# Binding a GNAT family acetyltransferase with a minibinder

A surface that mixes exposed hydrophobic side chains with acidic ones poses a chemical problem: a binder must cover the greasy patches without leaving charges or backbone groups stripped of water and unpaired. This site, on a GNAT family N-acetyltransferase from Colwelliaceae, spread that problem across helices, strands and loops. Every complex here was modeled, and every binding outcome was a prediction from those models rather than a measurement.

Target sequence: MAQSIDSERFILKELTPKDASLVYLSWLNNQDTAKYIEHCQQELTELADYIEINYQNPNCLFLGIFTQEQKLHIGNIKYESMNNHPTVATMGILIGDTNWHGKGVAGEVLQASFPLVRENLKANVINLGVEKSNIPAIKAYEKVGFKVKTNGYYQFDDDAIEMIITI

Starting binder, 84 residues: VIFRLSPEIARKVERIQEAALRELRRRNGGRPLRKRDYAEFQALAFEKAREAGLEGELSQSFPDGDLRAQDYLAEAYLEELKRQ

This is the structural model for those sequences.
């Protein structure tokens, strides 16, 4: 059974192939591209396959972010265990629904997910990479308790920094 | 899928992926690969990437994208499954 946990405004639920949707695809393709039914069906199949291999990967916790009221899928948060540091989980987040930008979603869902990250990945550290220019994201992570880490677990690009939290 | 790799780094990553696939197939006795085998492929690819100094490029996590640079491995693996 797919894992789930609630926050104040959201349900964090492990994605399954049934969660592949045209709305989710639209987050990945930017809004300027034309949509074709044949193209979308092909990309939809590849999205479902991508969700499935992550669902079957024991080192991955791939959660969708759904609103509690309407069960609207607004984004994803993904954790992967590091190969050489199995108690470290690397986080990636996408808030695809722009109506939810700037509303504290990232901080809320990060904090709500920590029990699942500890339990499912046996992790006690979360790390992430963030572009140096993305000041709003850096501030949001600092509010959660993340700290900038030099010489951490990864060597990121020159335009990115690593931030770390112990959970 | 969004990639931030230079063409030179992308070619190096492609060679790493091919080496990881060869090793996985050798361990698997030449039998067809499955979606559930992806975790072992991923581990092999990161081991080889670390040896080549490319682990960071494959493991980057950015808050603005669900499809991160490390998802390059997932796409390559799914393409290989299709070729079977």
């Amino acid at each position: 059974m797919a894992q789930s946990i609630d926050s104040e405004r959201f349900i964090l639920k492990e994605l399954t192939p049934k969660d592949a949707s045209l709305v989710y695809l639209s987050w990945l393709n930017n809004q300027d591209t034309a949509k074709y039914i044949e193209h979308c069906q092909q990309e939809l199949t590849e999205l479902a396959d991508y969700i499935e291999i992550n669902y079957q990967n024991p080192n991955c916790l791939f959660l969708g972010i759904f609103t509690q009221e309407q069960k609207l899928h607004i984004g994803n948060i993904k954790y992967e265990s590091m190969n050489n540091h199995p108690t470290v989980a690397t986080m990636g987040i996408l808030i695809g629904d722009t109506n939810w930008h700037g509303k504290g979603v990232a901080g809320e869902v990060l904090q709500a997910s920590f029990p699942l990250v500890r339990e499912n990945l046996k992790a006690n550290v979360i790390n992430l990479g963030v572009e140096k220019s993305n000041i709003p994201a850096i501030k949001a992570y600092e509010k959660v308790g993340f700290k900038v880490k030099t010489n951490g677990y990864y060597q990121f690009d020159d335009d990115a920094i690593e931030m770390i939290i112990t959970i | 899928v969004i990639f931030r790799l230079s063409p030179e780094i992308a070619r190096k990553v492609e060679r790493i992926q091919e080496a990881a696939l060869r090793e996985l197939r050798r361990r698997n006795g030449g039998r067809p690969l499955r979606k559930r085998d992806y975790a072992e492929f991923q581990a092999l690819a990161f081991e080889k990437a670390r040896e080549a100094g490319l682990e960071g490029e494959l493991s980057q996590s950015f808050p603005d994208g669900d499809l991160r640079a490390q998802d390059y491995l997932a796409e390559a693996y799914l393409e290989e499954l299709k070729r079977q």

The binder's second and third helices lay against an acidic target helix bearing Tyr50 and Ile53, while the loop between them reached toward the target's strands. Each candidate made substitutions in the best design so far.

## The binder's loop and its flanking helices

The first candidate combined P63S and D71N in the binder's loop. Pro63 had packed against target Val130 and Tyr141, while Asp71 had hydrogen-bonded to target Tyr50 and paired with Lys78. Predicted binding improved, and both substitutions were carried forward. In a shifted pose, Ser63 met target Phe156, Asn71 made little contact, and binder Asp64 gained a backbone hydrogen bond to target Gly129. Removing proline may have freed the loop to meet that strand.

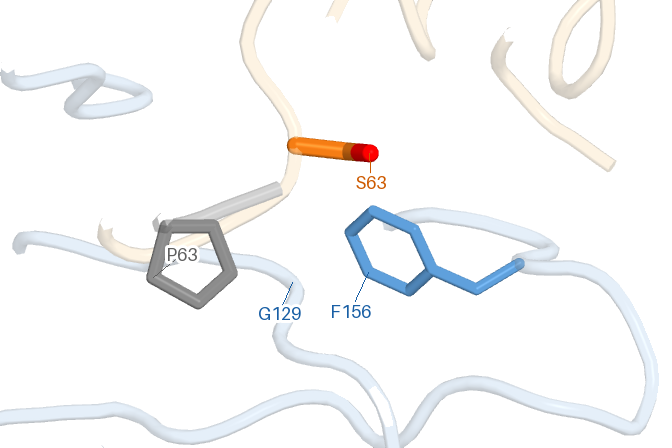
P63S near target Gly129 and Phe156, with the old side chain gray, the new one orange and target residues blue. Throughout, dashed lines are the polar contacts of just the one model drawn; only those that persist from model to model count as bonds in the text.

R50L and K82F replaced helical residues that had packed on target Asn84 and formed a salt bridge with target Glu46, respectively. Predicted binding was greatly reduced, and no reliable pose emerged. Hydrophobic groups probably suited these polar partners poorly.

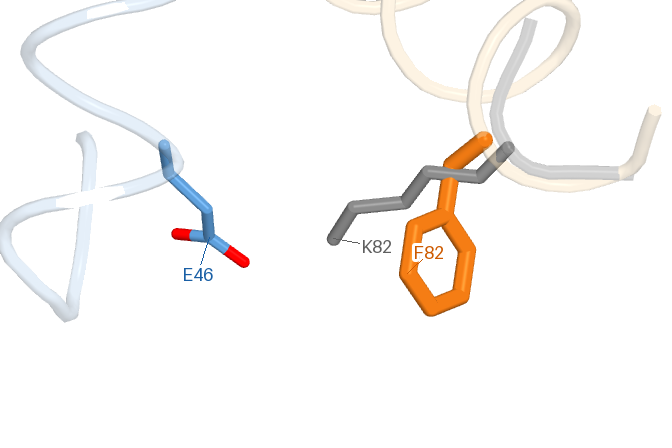
K82F beside target Glu46.

Next came V1Y, at a terminus without lasting target contact, and R50Q, again replacing the arginine against target Asn84. Predicted binding fell sharply. The model could not place the binder with confidence, leaving the cause unresolved.

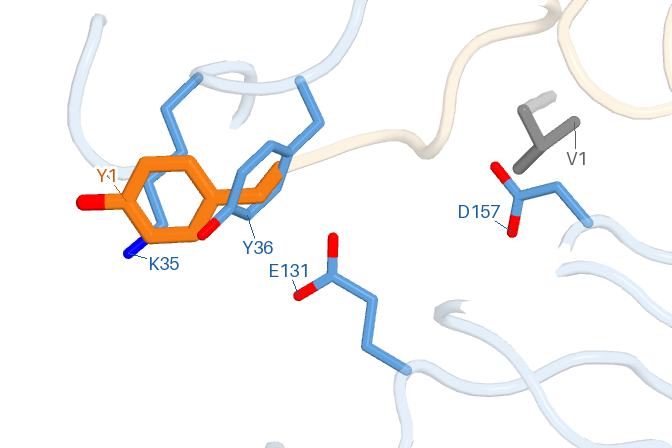
V1Y with target Lys35, Tyr36, Glu131 and Asp157.

R4Q changed a loop residue with no steady partner, and F62D replaced a ring then resting on target Lys78 and Glu80. This pair reduced predicted binding. Gln4 found no partner either, while Asp62 sat near target Glu80, and the shifted loop lost its backbone bond to Gly129. Trading packing for charge repulsion was the likely cost.

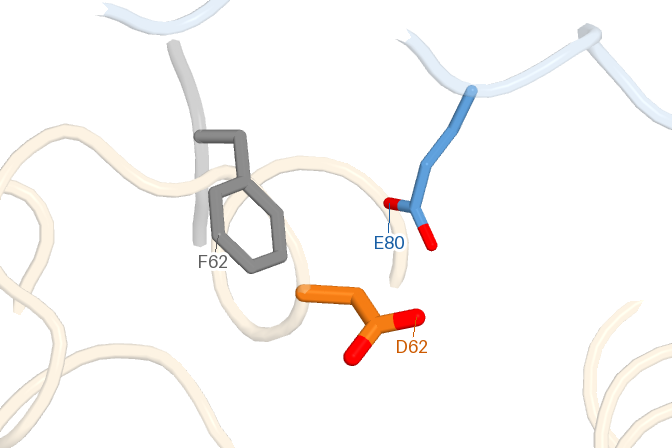
F62D near target Glu80.

E57R altered a loop glutamate lacking stable contacts, while N71D reversed the earlier substitution, whose asparagine only grazed target Tyr50, Lys78 and Glu80. Predicted binding improved, making this the best design so far. In the new pose, Arg57 hydrogen-bonded to the target's Gln155 backbone and paired with Asp157. Asp71 regained its bonds to target Tyr50 and Lys78, despite nearby Glu80. Both charges now had complementary partners, so either could have helped.

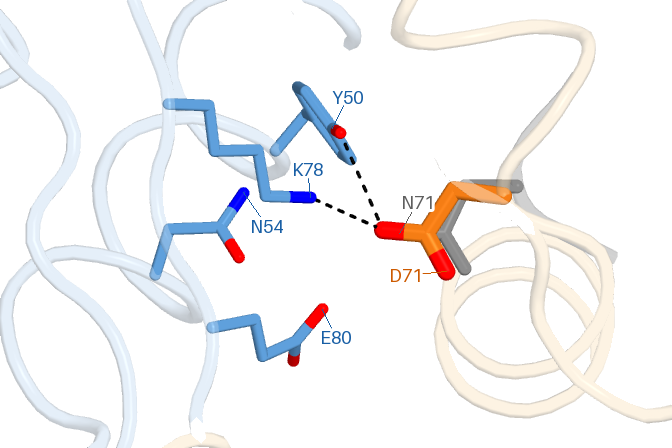
N71D among target Tyr50, Asn54, Lys78 and Glu80.

A43R enlarged a second-helix residue that scarcely reached target Asn83. It came with Q60M, where the loop glutamine had packed on target Tyr154 and Phe156 and bonded to the Gln155 backbone. The result was improved predicted binding, and both were kept. Arg43 remained peripheral, Met60 retained the aromatic packing without the hydrogen bond, and binder Tyr77 reached target Ile53. Methionine's flexible, nonpolar chain plausibly suited the two rings, though its contribution was not isolated.

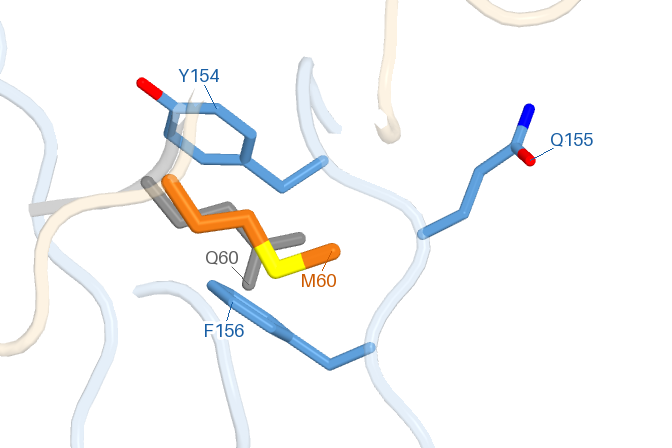
Q60M beside target Tyr154, Gln155 and Phe156.

## The target's acidic helix and strands

Binder Lys35, in the second helix, had packed on target Ile53 and formed salt bridges with Asp49 and Glu52. K35F was tried with S59R, at a loop serine just brushing target Tyr154. Predicted binding was much reduced, with no dependable pose. An aromatic ring could not have replaced those salt bridges.

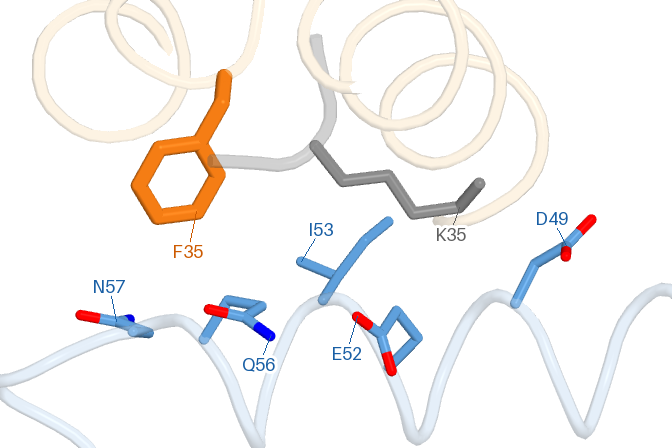
K35F with target Asp49, Glu52 and Ile53.

Another candidate paired K35F with G65H, at a loop glycine lying lightly against target Ile93 and Leu94. Again predicted binding dropped steeply and the pose was uncertain. The repetition cast suspicion on the shared loss of lysine, although both accompanying substitutions also added bulk.

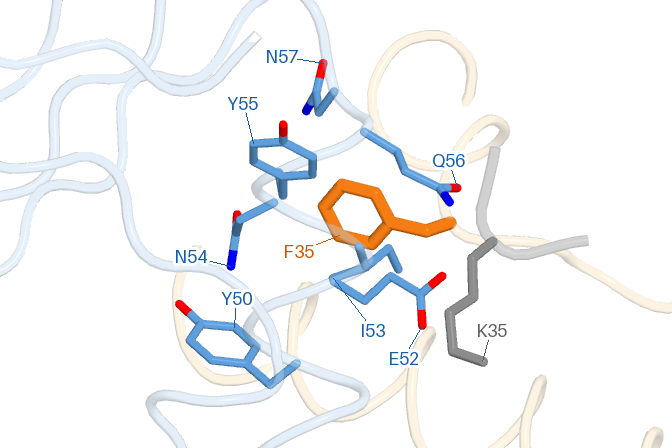
K35F with target Tyr50, Glu52, Ile53 and Gln56.

S59M and S63M put methionines in the loop. Ser59 had hardly touched target Tyr154, but Ser63 by now packed on target Leu128 and hydrogen-bonded to Tyr141 and the Gly129 backbone. Predicted binding was reduced. In a shifted pose, Met59 packed on target Thr90 and Tyr154, and Met63 on a patch including Met91, Leu128 and Phe156. The added packing apparently did not repay the lost hydrogen bonds.

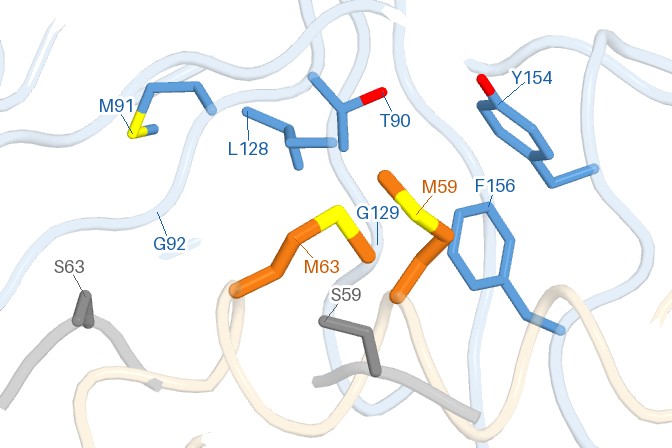
S63M and S59M near target Thr90, Leu128, Gly129, Tyr154 and Phe156.

R50Q returned alongside L78I. Arg50 had rested on target Asn84, and Leu78, in the third helix, on target Asp49, Tyr50 and Ile53. Together they reduced predicted binding. Gln50 hydrogen-bonded to Asn84 and Ile78 kept the same neighbors, but the pose moved, and binder Glu55 lost contacts with target Asn84 and His85. Similar local contacts may have concealed a poorer overall fit.

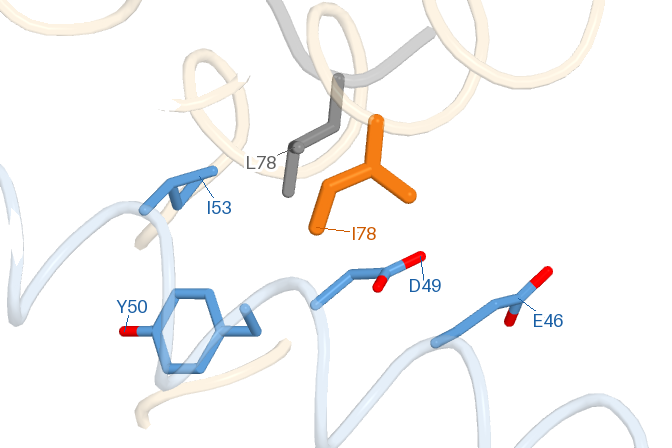
L78I among target Glu46, Asp49, Tyr50 and Ile53.

Y38D replaced a second-helix ring packed on target Ile53, while K82R changed the partner of target Glu46. A large reduction in predicted binding followed, without a trustworthy pose. Since arginine preserved the charge, exchanging the ring for an acid near an acidic surface seemed the likelier cause.

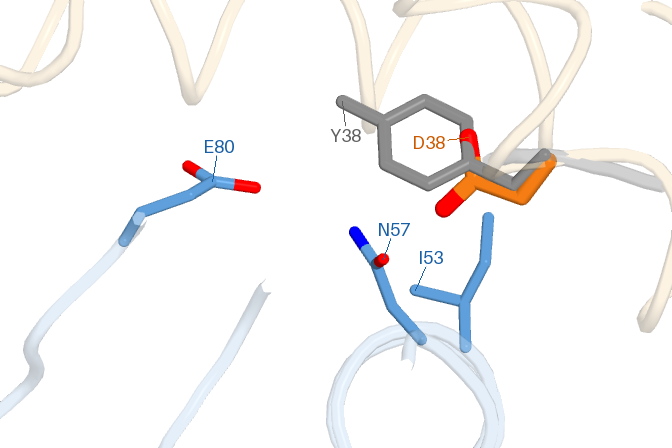
Y38D with target Ile53, Asn57 and Glu80.

## The target's loops and the interface rim

R57K and R68H changed two binder loop arginines. Arg57 had engaged target Gln155 and Asp157; Arg68 had paired with target Glu43 and packed on Tyr50. Predicted binding was reduced. Lys57 kept only the Asp157 salt bridge, and His68 packed on target Leu28 instead. Arginine's reach and multiple hydrogen-bond donors probably mattered at one or both positions.

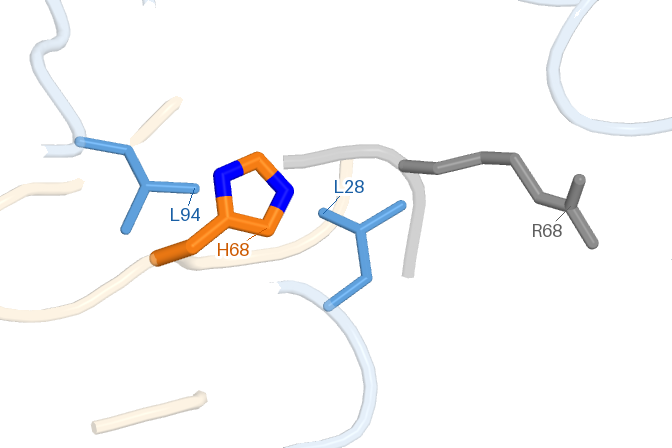
R68H near target Leu28 and Leu94.

G56V and R57Q altered neighbors that had both hydrogen-bonded to the target's Gln155 backbone, with Arg57 also pairing with Asp157. This candidate showed reduced predicted binding. The pose shifted, Val56 packed on target Tyr154 and Phe156, and Gln57 had no lasting partner. Hydrophobic contact again seemed a poor exchange for polar bonds.

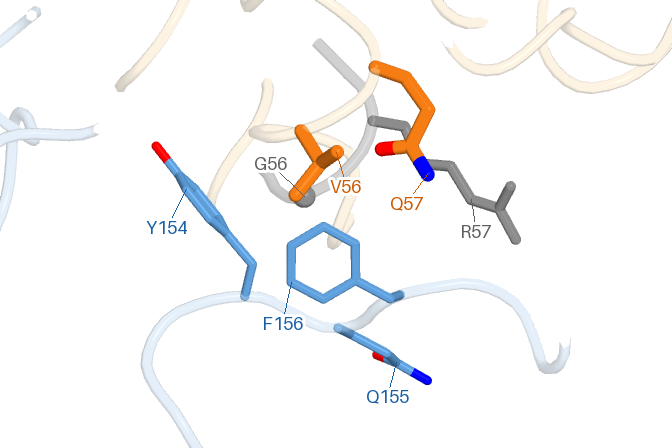
G56V and R57Q beside target Tyr154, Gln155 and Phe156.

In the second helix, Y38N shortened the residue against target Ile53, and R43K changed the one skimming target Asn83. Predicted binding was strongly reduced. Both contacts persisted, but the binder moved, and its Gln42 lost hydrogen bonds to target Asn57 and Glu80. The large tyrosine ring may have held this helix in position.

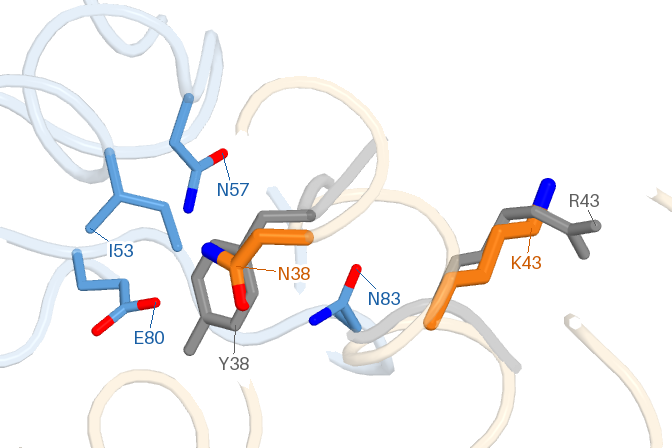
Y38N and R43K with target Ile53, Asn57, Glu80 and Asn83.

R43K, beside target Asn83, was then combined with R4S, at an arginine that now formed a salt bridge with target Glu131. Predicted binding declined. Ser4 had no steady contact and Lys43 stayed marginal, so the missing bridge was a plausible cause. The milder loss also pointed toward Y38N in the preceding candidate.

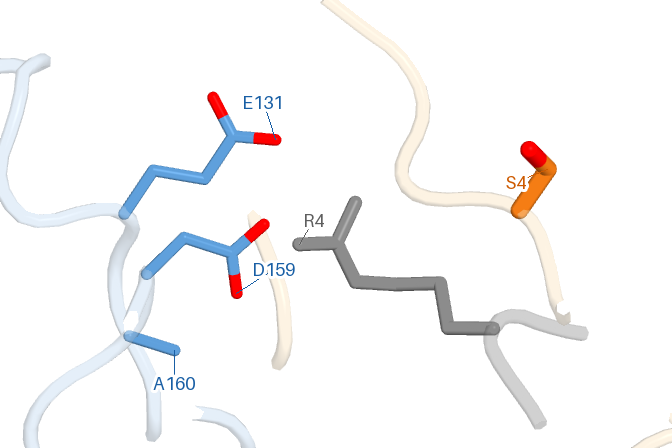
R4S near target Glu131, Asp159 and Ala160.

## Contacts across the helix, strands and loops

K35L and S63I replaced the lysine paired with target Asp49 and Glu52 and the serine bonded to target Gly129 and Tyr141. Predicted binding suffered a large reduction. In the shifted pose, Leu35 kept the packing without the salt bridges, and Ile63 merely brushed target Ile93. As before, both positions appeared to need polar chemistry.

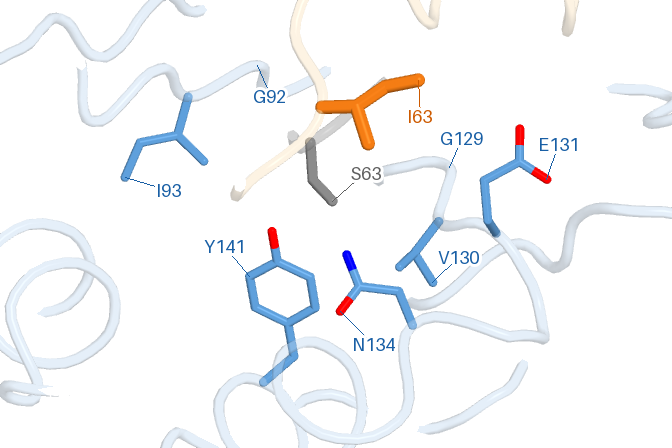
S63I with target Ile93, Gly129 and Tyr141.

L67A and D71A trimmed a loop leucine packed on target Gly92, Ile93 and Leu94 and the aspartate bonded to target Tyr50 and Lys78. The reduction in predicted binding was severe, and no credible pose remained. Two anchors had probably been removed at once.

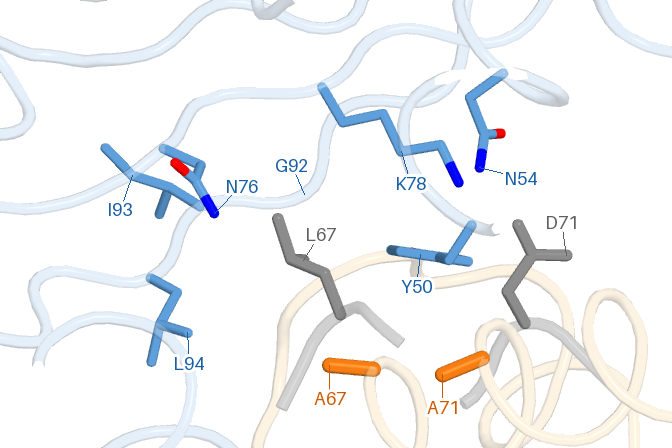
L67A and D71A with target Tyr50, Lys78, Ile93 and Leu94.

R4N and G56P replaced the arginine paired with target Glu131 and the glycine bonded to the target's Gln155 backbone. Predicted binding was greatly reduced. Neither new residue held a contact, and binder Glu55 lost its hydrogen bonds to target Asn84 and His85. Proline, with its restricted backbone and no amide hydrogen, may have disrupted the loop.

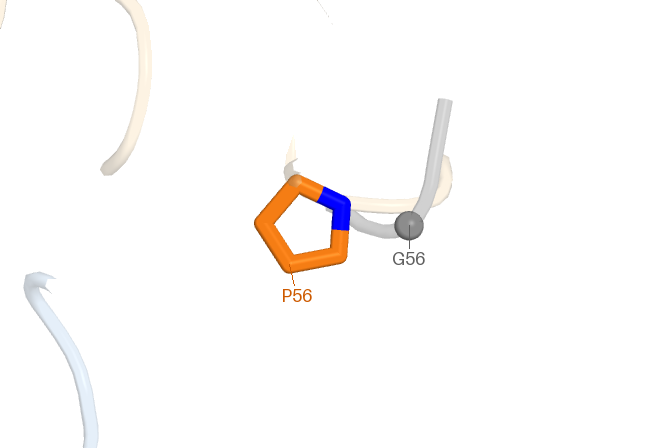
Close-up of G56P, with no target residue near enough to be drawn.

## What this target wanted

The best design overall carried A43R, E57R, Q60M and P63S, with Asp71 restored. Its predicted binding was much improved over the start, and its interface was confidently modeled.

Final binder: VIFRLSPEIARKVERIQEAALRELRRRNGGRPLRKRDYAEFQRLAFEKAREAGLEGRLSMSFSDGDLRAQDYLAEAYLEELKRQ

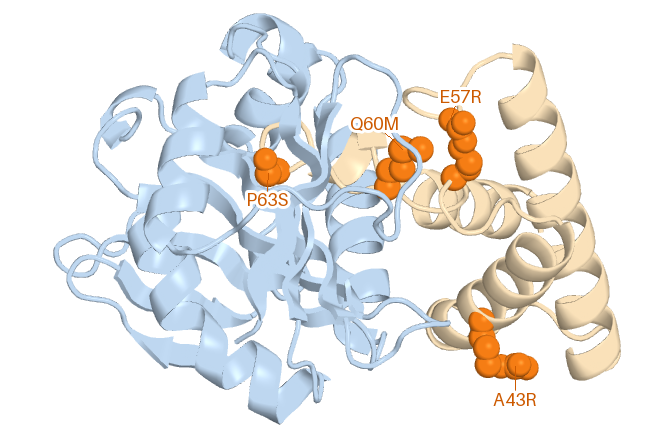
The final complex, with the target pale blue, the binder pale orange and side chains differing from the start as orange spheres.

Because substitutions came in pairs, individual preferences remained inferences. The predictions favored positive side chains facing target acids: binder Lys35 at Asp49 and Glu52, Arg57 at Asp157, Arg4 at Glu131, Arg68 at Glu43 and Lys82 at Glu46. Binder Asp71 supplied the opposite charge for target Lys78.

They favored substantial nonpolar surfaces at binder Tyr38 and Leu78 against target Ile53, Met60 and Phe62 against Phe156, and Leu67 against Ile93 and Leu94. Binder Arg50 was best left against target Asn84, while Gly56 and Ser63 were best kept small and able to hydrogen-bond to the target's backbone.

The predictions disfavored shrinking the packing residues, placing acids at binder positions 38 or 62, stiffening position 56, and trading salt bridges or backbone hydrogen bonds for hydrophobic bulk.